# Reading an antibody interface on a hemerythrin domain

The target was a hemerythrin domain-containing protein from an Elusimicrobiota bacterium: MSTATEQLLKDHKMVRKILEGFRTDNPRFPEILKTLQRVVLGHAWFEDEFLLPALKARPLIFKPFWVEISQEHEDIAALLALLRKTKLQERNPVEARVLTLRSLLDTHFAKEEDALFPLAEKVISEEGLTRMAVAMERRKNEVREVSKT

The starting binder was an antibody Fv: VH: EVQLLESGGGVVQPGGSLRLSCAASGFDINRSRMNWVRQAPGRGLEWVSAISSSGSRTYYADSVKGRFTISRDNSKNTLYLQMNSLRAEDTAVYYCAKQDFIITDDVFVESPLYWGQGTLVTVSS VL: DIVMTQSPLSLPVTPGEPASISCRSSQSLLNDGGYSSLDWYLQKPGQSPQLLIYLVSNRFSGVPDRFSGSGSGTDFTLKISRVEAEDVGVYYCMQNSDFTLTFGQGTRLEIK

Predicted starting complex, target first:
Amino acid sequence: MSTATEQLLKDHKMVRKILEGFRTDNPRFPEILKTLQRVVLGHAWFEDEFLLPALKARPLIFKPFWVEISQEHEDIAALLALLRKTKLQERNPVEARVLTLRSLLDTHFAKEEDALFPLAEKVISEEGLTRMAVAMERRKNEVREVSKT
Amino acid sequence: EVQLLESGGGVVQPGGSLRLSCAASGFDINRSRMNWVRQAPGRGLEWVSAISSSGSRTYYADSVKGRFTISRDNSKNTLYLQMNSLRAEDTAVYYCAKQDFIITDDVFVESPLYWGQGTLVTVSS
Amino acid sequence: DIVMTQSPLSLPVTPGEPASISCRSSQSLLNDGGYSSLDWYLQKPGQSPQLLIYLVSNRFSGVPDRFSGSGSGTDFTLKISRVEAEDVGVYYCMQNSDFTLTFGQGTRLEIK
């Protein structure tokens, strides 16, 4: 049974795979952008709602780290929203924003892999991370059930 | 193995400009918060500037704000400090420093753990 | 701006004797969890600074147990129980409680 950090790491691998096709010369670029936005913002939402609150309740938490994680979630969301509004015929702005998004996601995921997830695994028990994973999966299923109506 | 090598120091007149470089090896510069710290001759350490691991946030000491700009080039794995409107009090050895995490059962902190050897900047009239 | 003030600025010590260095911050370094973000660094002659103590009292890997740190809020102390020749250098306290770093003036430890 996988833990919450193992599931979040799987999300990183999925996003990296999606990014392989995320190029302005790909005719499926608009579809890939929609998929990327949904997966990335969903991933960030699970971190914000489950993982970060559990960690912030503990002492000895370095304040600039938390502020930067939260700001990076907001920056990623804003850039994805901006890309969704940008016309593909505006090629130079679109290409620049794609490169910026790739860099931001790469460094953000690296910070989570190098620090956030190891911290969670250190201070939250394996049972706690497994219960969190179950809660995250239940919430995913609730969202899917609503969309079927 | 983490290594940091500063370069670009020299002698410059007041009001002049200089660009410092810090070549990083043994890690990707885009995975760490990086700092510039300076040490005037016969004086103590003074923090100058930092850039977040994502590069999206930069921070400056009040003494250099508006005159210095921290930046990096990830493809060259290099940190920069652009210094403009230089003053005599900017004379110092400039170090770059990599912050890293210390994670134990009870502790999560980020501290400057790796330092270069420094490069000397002399501002003299 | 947080100001870090060290004393003494010069500390001659006979080998084998204890040493004590004080650091005071201009405002509290306490976080919401009651911990103070205060590090101690040593700069040996001709070398770059190296971390000794983080978060007031935690020895960094490889630091001998003769080094200890204590304090809270605004007042902090580094102690060396028995000074050895390799302990020569300049000791700095550093606050790390926000987006900026601030060093004390340094304490030069010398062998008499």

The site was largely helical, spanning Lys63 to Asp75 and Ser103 to Lys122, with a loop from Pro59 to Phe62. CDR-H3 lay against hydrophobic residues, including Phe62, Phe65, Ala115 and Leu119. CDR-H1 and CDR-H2 met a polar, mostly acidic surface, while the light chain covered the loop and the helix just beyond it.

Binder residues carry H: or L: for the heavy or light chain, target residues have no prefix, and numbering is sequential along each chain. All structures and binding outcomes here were predicted by computer, not measured. Each variant was compared with its parent, the best design up to that point.

## CDR-H2 and CDR-L3

The variant with H:S56I and H:Y59H was predicted to bind less tightly than the parent. H:Ser56 had only grazed Asp75, while H:Tyr59 had hydrogen-bonded to Glu68. The variant could not be placed reliably, so its contacts were unknown. Isoleucine may have suited the acidic surroundings poorly, or the shorter histidine may have fallen short of Glu68.

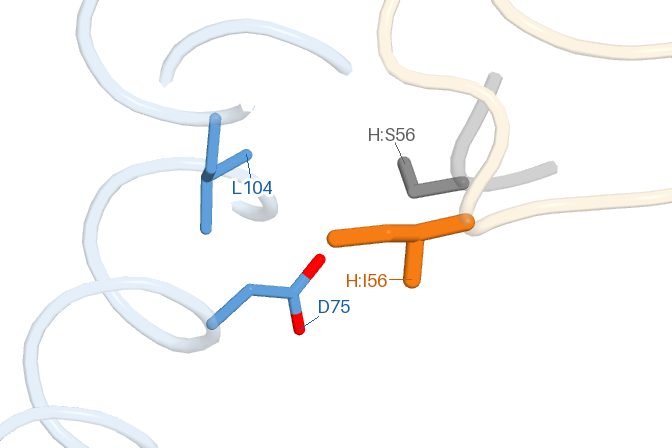
H:S56I near Asp75 and Leu104, with the old side chain in gray, the new one in orange and target residues in blue. The close-ups each come from a single predicted structure, whose polar contacts are dashed; the text goes by what most predictions agree on, which may be fewer bonds.

Adding L:D98S and L:F99S made predicted binding weaker. L:Asp98 had scarcely met Pro64, but L:Phe99 had rested against Pro64 and Val67. No dependable complex emerged. Serine could hardly cover that nonpolar patch as a ring did, which made position 99 the likelier cause.

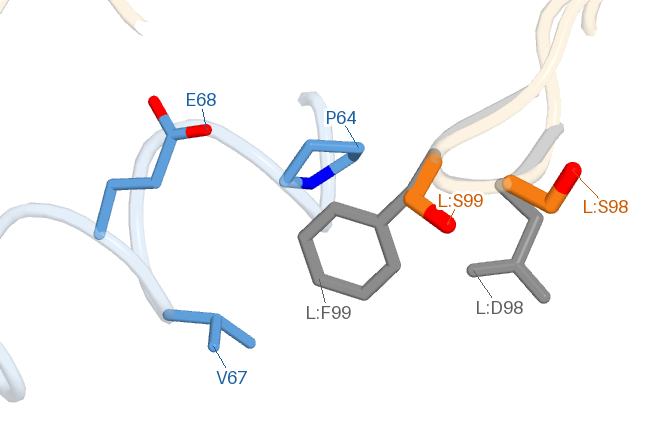
L:F99S and L:D98S, laid onto the parent's pose, with Pro64, Val67 and Glu68.

Together, H:S54D and H:F101T likely disfavored complex formation in the model. H:Ser54 had hydrogen-bonded to Glu72, and H:Phe101 had lain against Phe65 and Ala115. The new arrangement was uncertain, but aspartate could have repelled Glu72, and threonine offered much less hydrophobic surface. The starting design remained the parent.

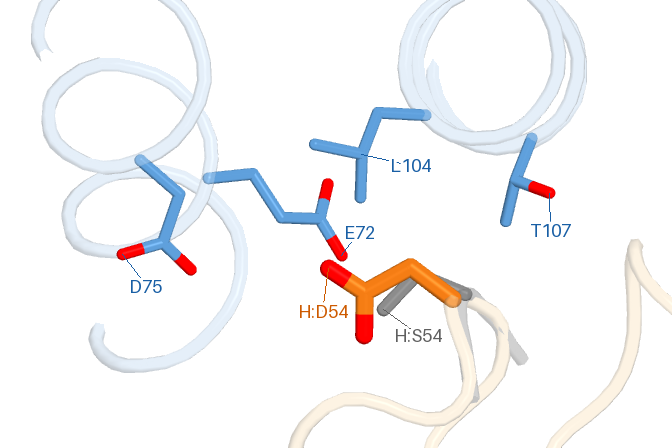
H:S54D with Glu72, Asp75, Leu104 and Thr107.

## Around Thr107 and Lys111

The variant with H:S53N and L:L55M bound far better, by prediction, and became the parent. H:Ser53 had hydrogen-bonded to Lys111. Asparagine kept that bond, leaned against the lysine and added a hydrogen bond to the backbone of Thr107. Its longer amide, both donor and acceptor, plausibly bridged partners that serine could not.

L:Met55 gave up the contact that leucine had made with Leu60. Elsewhere, H:Ile103 reached Ala115 and L:Asn31 bonded to the backbone of Ile61. The contacts pointed toward H:Asn53, but neither change was tested alone.

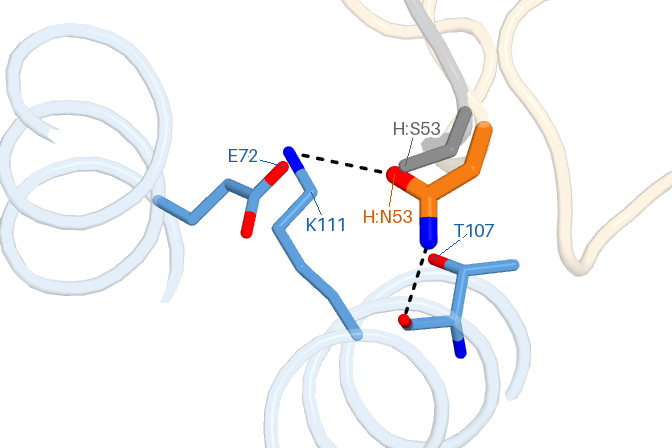
H:S53N with Glu72, Thr107 and Lys111.

The variant with H:N53S and H:E110P was expected to bind much less tightly than the parent. It removed the amide that had linked Thr107 and Lys111, along with the glutamate lying against Phe62, and its placement was unresolved. Serine had been workable in the starting design, so proline may have added trouble by constraining the CDR-H3 backbone.

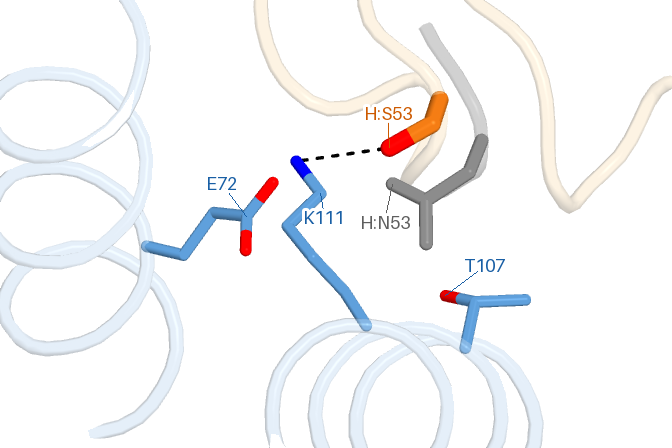
H:N53S with Glu72, Thr107 and Lys111.

## The Phe65 patch and the acidic surface nearby

Adding H:N30G and H:F101L made computed binding much weaker. H:Asn30 had hydrogen-bonded to Asp106 and touched Thr107, which glycine had no side chain to do. Leucine stayed hydrophobic but lacked the flat ring that had met Phe65 and Ala115. Without a trustworthy structure, either loss remained a possible cause.

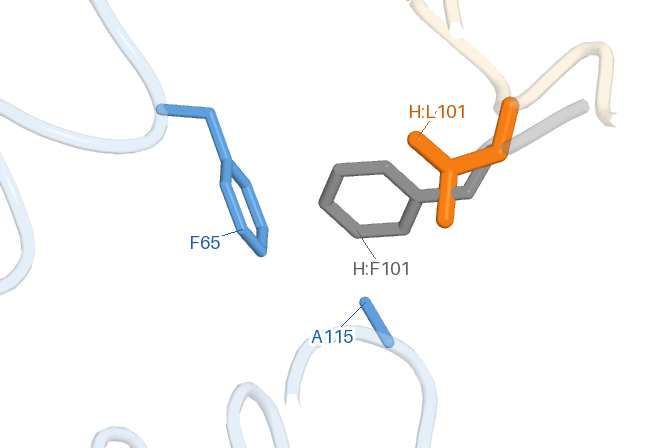
H:F101L with Phe65 and Ala115.

H:R57L with H:V107L strongly disfavored the predicted complex. H:Arg57 had formed a salt bridge with Asp75 and had both hydrogen-bonded to and lain along Gln71, whereas H:Val107 had only brushed Leu60. The model settled on no clear arrangement. Leucine could supply neither of the arginine's polar interactions, making position 57 the stronger suspect.

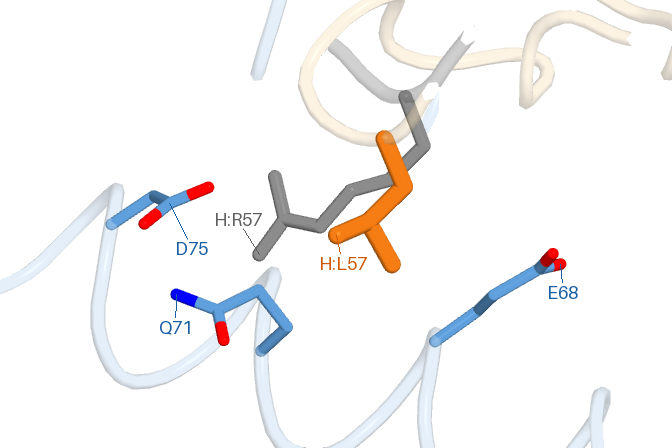
H:R57L with Glu68, Gln71 and Asp75.

The variant with H:R33K and H:F101I probably bound far worse, going by the prediction. Its contacts could not be assigned. Lysine retained the charge that had paired H:Arg33 with Glu68, but with less reach and different hydrogen-bonding geometry. Isoleucine, like threonine and leucine before it, removed the ring facing Phe65 and Ala115.

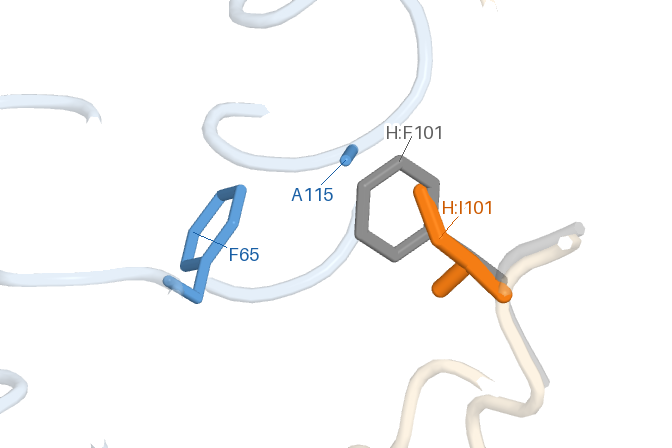
H:F101I with Phe65 and Ala115.

The variant with H:F101Y and H:T104G was predicted to bind more tightly, and it became the parent. Tyrosine preserved the contacts with Phe65 and Ala115, consistent with a preference for an aromatic ring. H:Thr104 had skimmed Lys122, and glycine skimmed Lys122 and Val123. Elsewhere, L:Asp98 gained a salt bridge with Lys63, while H:Arg57 lost its hydrogen bond to Gln71. Glycine may have let the loop settle differently, but the local contacts did not explain the gain.

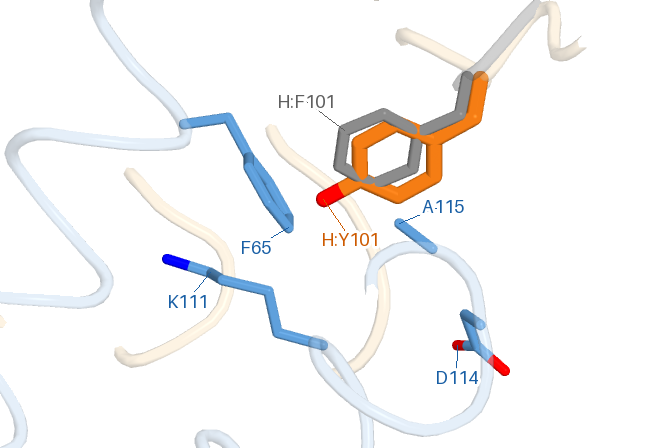
H:F101Y with Phe65, Lys111, Asp114 and Ala115.

## CDR-H1 and the light-chain rim

Adding H:R31N and L:M55L made predicted binding much weaker. H:Arg31 had lain against Ala110 and formed a salt bridge with Asp114, but asparagine merely grazed Ala110. L:Leu55 touched Ile61, where methionine had made no lasting contact.

H:Ile103 and H:Asp105 engaged Lys122, yet H:Asn53 lost its bond to the Thr107 backbone, H:Val109 left Phe62, and L:Asp98 parted from Lys63. Such scattered differences suggested that the whole interface had shifted.

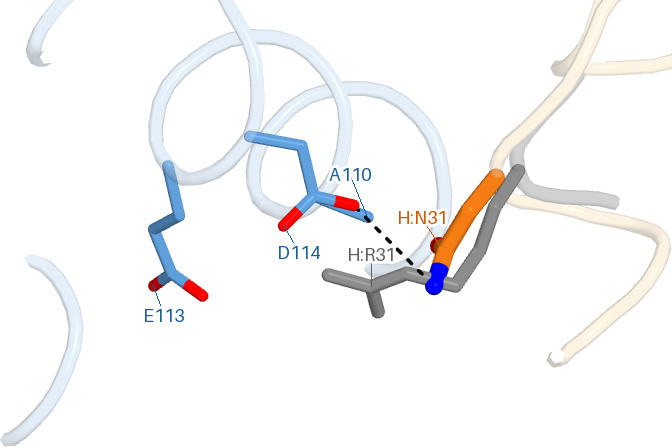
H:R31N with Ala110, Glu113 and Asp114.

L:G33W with L:D98L strongly disfavored complex formation in the model. Tryptophan lay against Pro59, which glycine had hardly reached, while leucine traded the Lys63 salt bridge for a glancing contact with Pro64. H:Asp105 paired with Lys122, but H:Val109 lost Phe62 and H:Glu110 came close to the similarly charged Glu68. Added bulk at the rim apparently did not compensate for these disturbances.

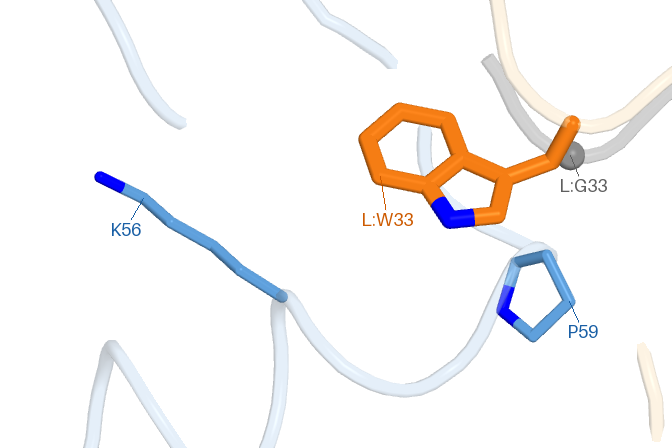
L:G33W with Lys56 and Pro59.

The variant with H:R31Y and H:Y59T bound far worse, as computed. Tyrosine removed the positive charge facing Asp114, and threonine was probably too short to inherit the hydrogen bond from H:Tyr59 to Glu68. With no reliable placement, these losses could not be separated from a poor fit of the new side chains.

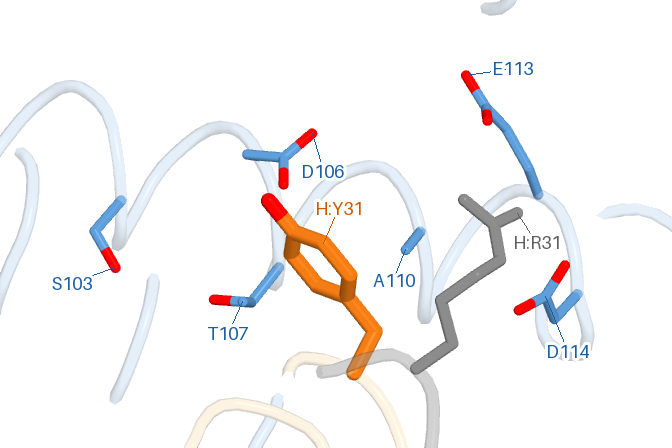
H:R31Y, laid onto the parent's pose, with Ser103, Asp106, Thr107, Ala110, Glu113 and Asp114.

The variant with H:D28A and H:R31N was expected to bind more tightly, and it became the parent. Position 28 made no persistent contact as either residue. This time H:Asn31 lay against Ala110 and Asp114 and replaced the salt bridge with a hydrogen bond to Asp114. H:Asn53 gained a bond to Glu72 and contact with Thr107, and H:Ile103 met Lys122. The H:Asn30 contact with Thr107, the H:Tyr59 bond to Glu68 and the L:Asp98 salt bridge all disappeared.

H:R31N had thus accompanied opposite outcomes from the same parent, so its companion change mattered. Removing H:Asp28 may have offset the lost positive charge near an acidic surface, and keeping L:Met55 may also have helped.

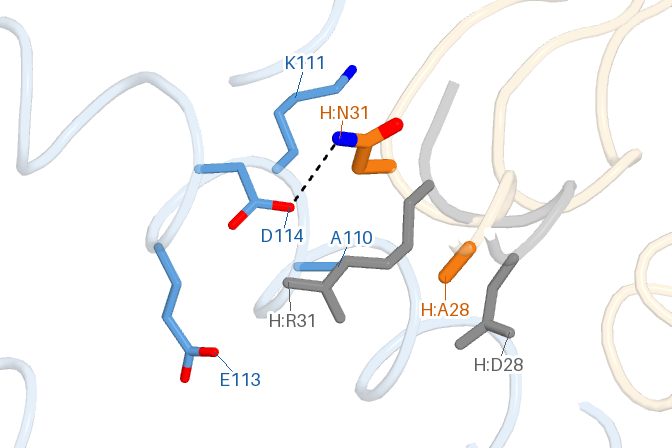
H:R31N and H:D28A with Ala110, Lys111, Glu113 and Asp114.

## The hydrophobic center and its polar border

Adding H:F108I and L:D98F made modelled binding much weaker. H:Phe108 had nestled among Phe62, Phe65, Ala115 and Leu119, whereas L:Asp98 had been only marginally in touch with Pro64. The variant's position was uncertain. Isoleucine probably could not fill the ring's space, although a bulky residue at light-chain position 98 may also have interfered.

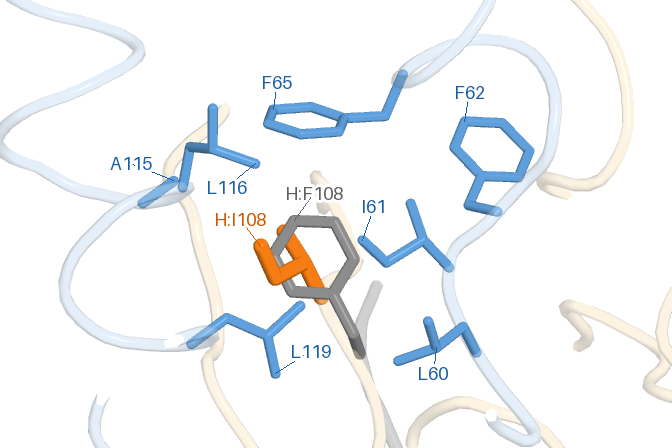
H:F108I with Leu60, Ile61, Phe62, Phe65, Ala115, Leu116 and Leu119.

H:N53E with H:D106N strongly disfavored the predicted complex. H:Asn53 had hydrogen-bonded to Glu72 and the Thr107 backbone, while H:Asp106 had only brushed Leu60. No convincing structure resulted. Glutamate lacked the amide's hydrogen-bond donor and would have brought negative charge toward Glu72, a plausible penalty despite the nearby Lys111.

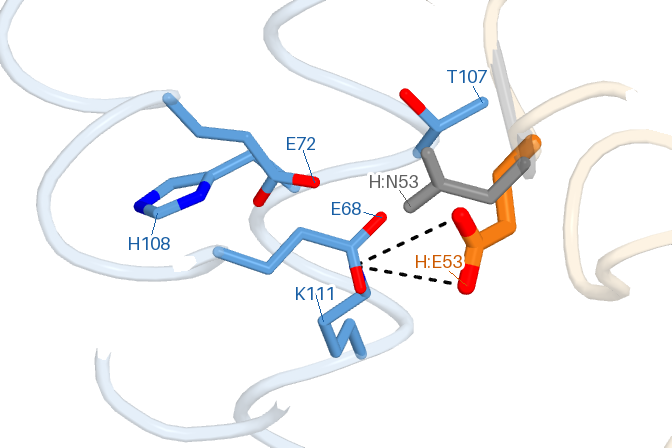
H:N53E with Glu68, Glu72, Thr107, His108 and Lys111.

The variant with H:N30Q and H:R57L probably bound far worse, according to the model. Glutamine lost the hydrogen bond to Asp106 and only grazed Thr107. Leucine lost Gln71 and the Asp75 salt bridge, scarcely reaching Glu68. H:Asn31 also lost its bond to Asp114, H:Asn53 switched from Glu72 to Lys111, and H:Ser54 moved from Thr107 to Glu72. The polar network appeared sensitive to side-chain length, charge or both.

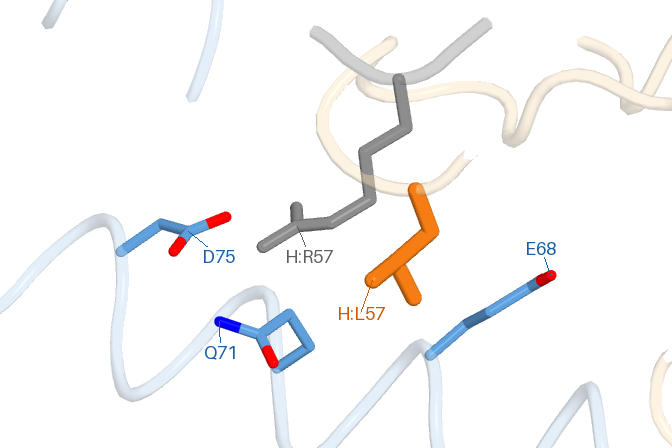
H:R57L with Glu68, Gln71 and Asp75.

## What the target asked of a binder

The best design carried H:D28A, H:R31N, H:S53N, H:F101Y, H:T104G and L:L55M. It had a confidently modelled interface and was predicted to bind far better than the start.

Its sequence was: VH: EVQLLESGGGVVQPGGSLRLSCAASGFAINNSRMNWVRQAPGRGLEWVSAISNSGSRTYYADSVKGRFTISRDNSKNTLYLQMNSLRAEDTAVYYCAKQDYIIGDDVFVESPLYWGQGTLVTVSS VL: DIVMTQSPLSLPVTPGEPASISCRSSQSLLNDGGYSSLDWYLQKPGQSPQLLIYMVSNRFSGVPDRFSGSGSGTDFTLKISRVEAEDVGVYYCMQNSDFTLTFGQGTRLEIK

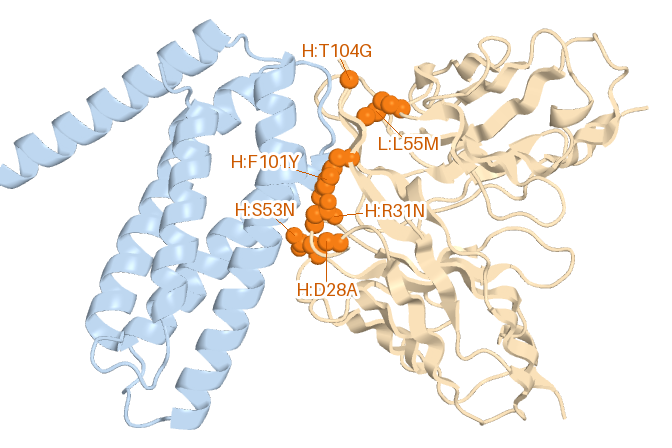
The whole final complex, with the target in pale blue, the binder in pale orange and side chains that differ from the start as orange spheres.

Because changes came in pairs, preferences at single positions remained inferences. The predictions favored aromatic rings on the hydrophobic surface: H:Tyr101 against Phe65 and Ala115, H:Phe108 among Phe62, Phe65, Ala115 and Leu119, and L:Phe99 over Pro64 and Val67. H:Ile103 extended that cover to Pro118, and L:Tyr35 covered Pro59 and Leu60.

On the polar surface, they favored short amides, with H:Asn30 facing Asp106, H:Asn53 bridging Glu72 and the Thr107 backbone, and H:Asn31 facing Asp114, at least alongside H:Ala28 and L:Met55. Complementary charges completed the interface, pairing H:Arg33 with Glu68, H:Arg57 with Asp75 and H:Asp105 with Lys122.

The predictions argued against swapping the rings at H:101, H:108 and L:99 for smaller side chains, replacing the arginines at H:33 and H:57, putting acidic residues beside Glu72, or adding hydrophobic bulk at L:33 and L:98.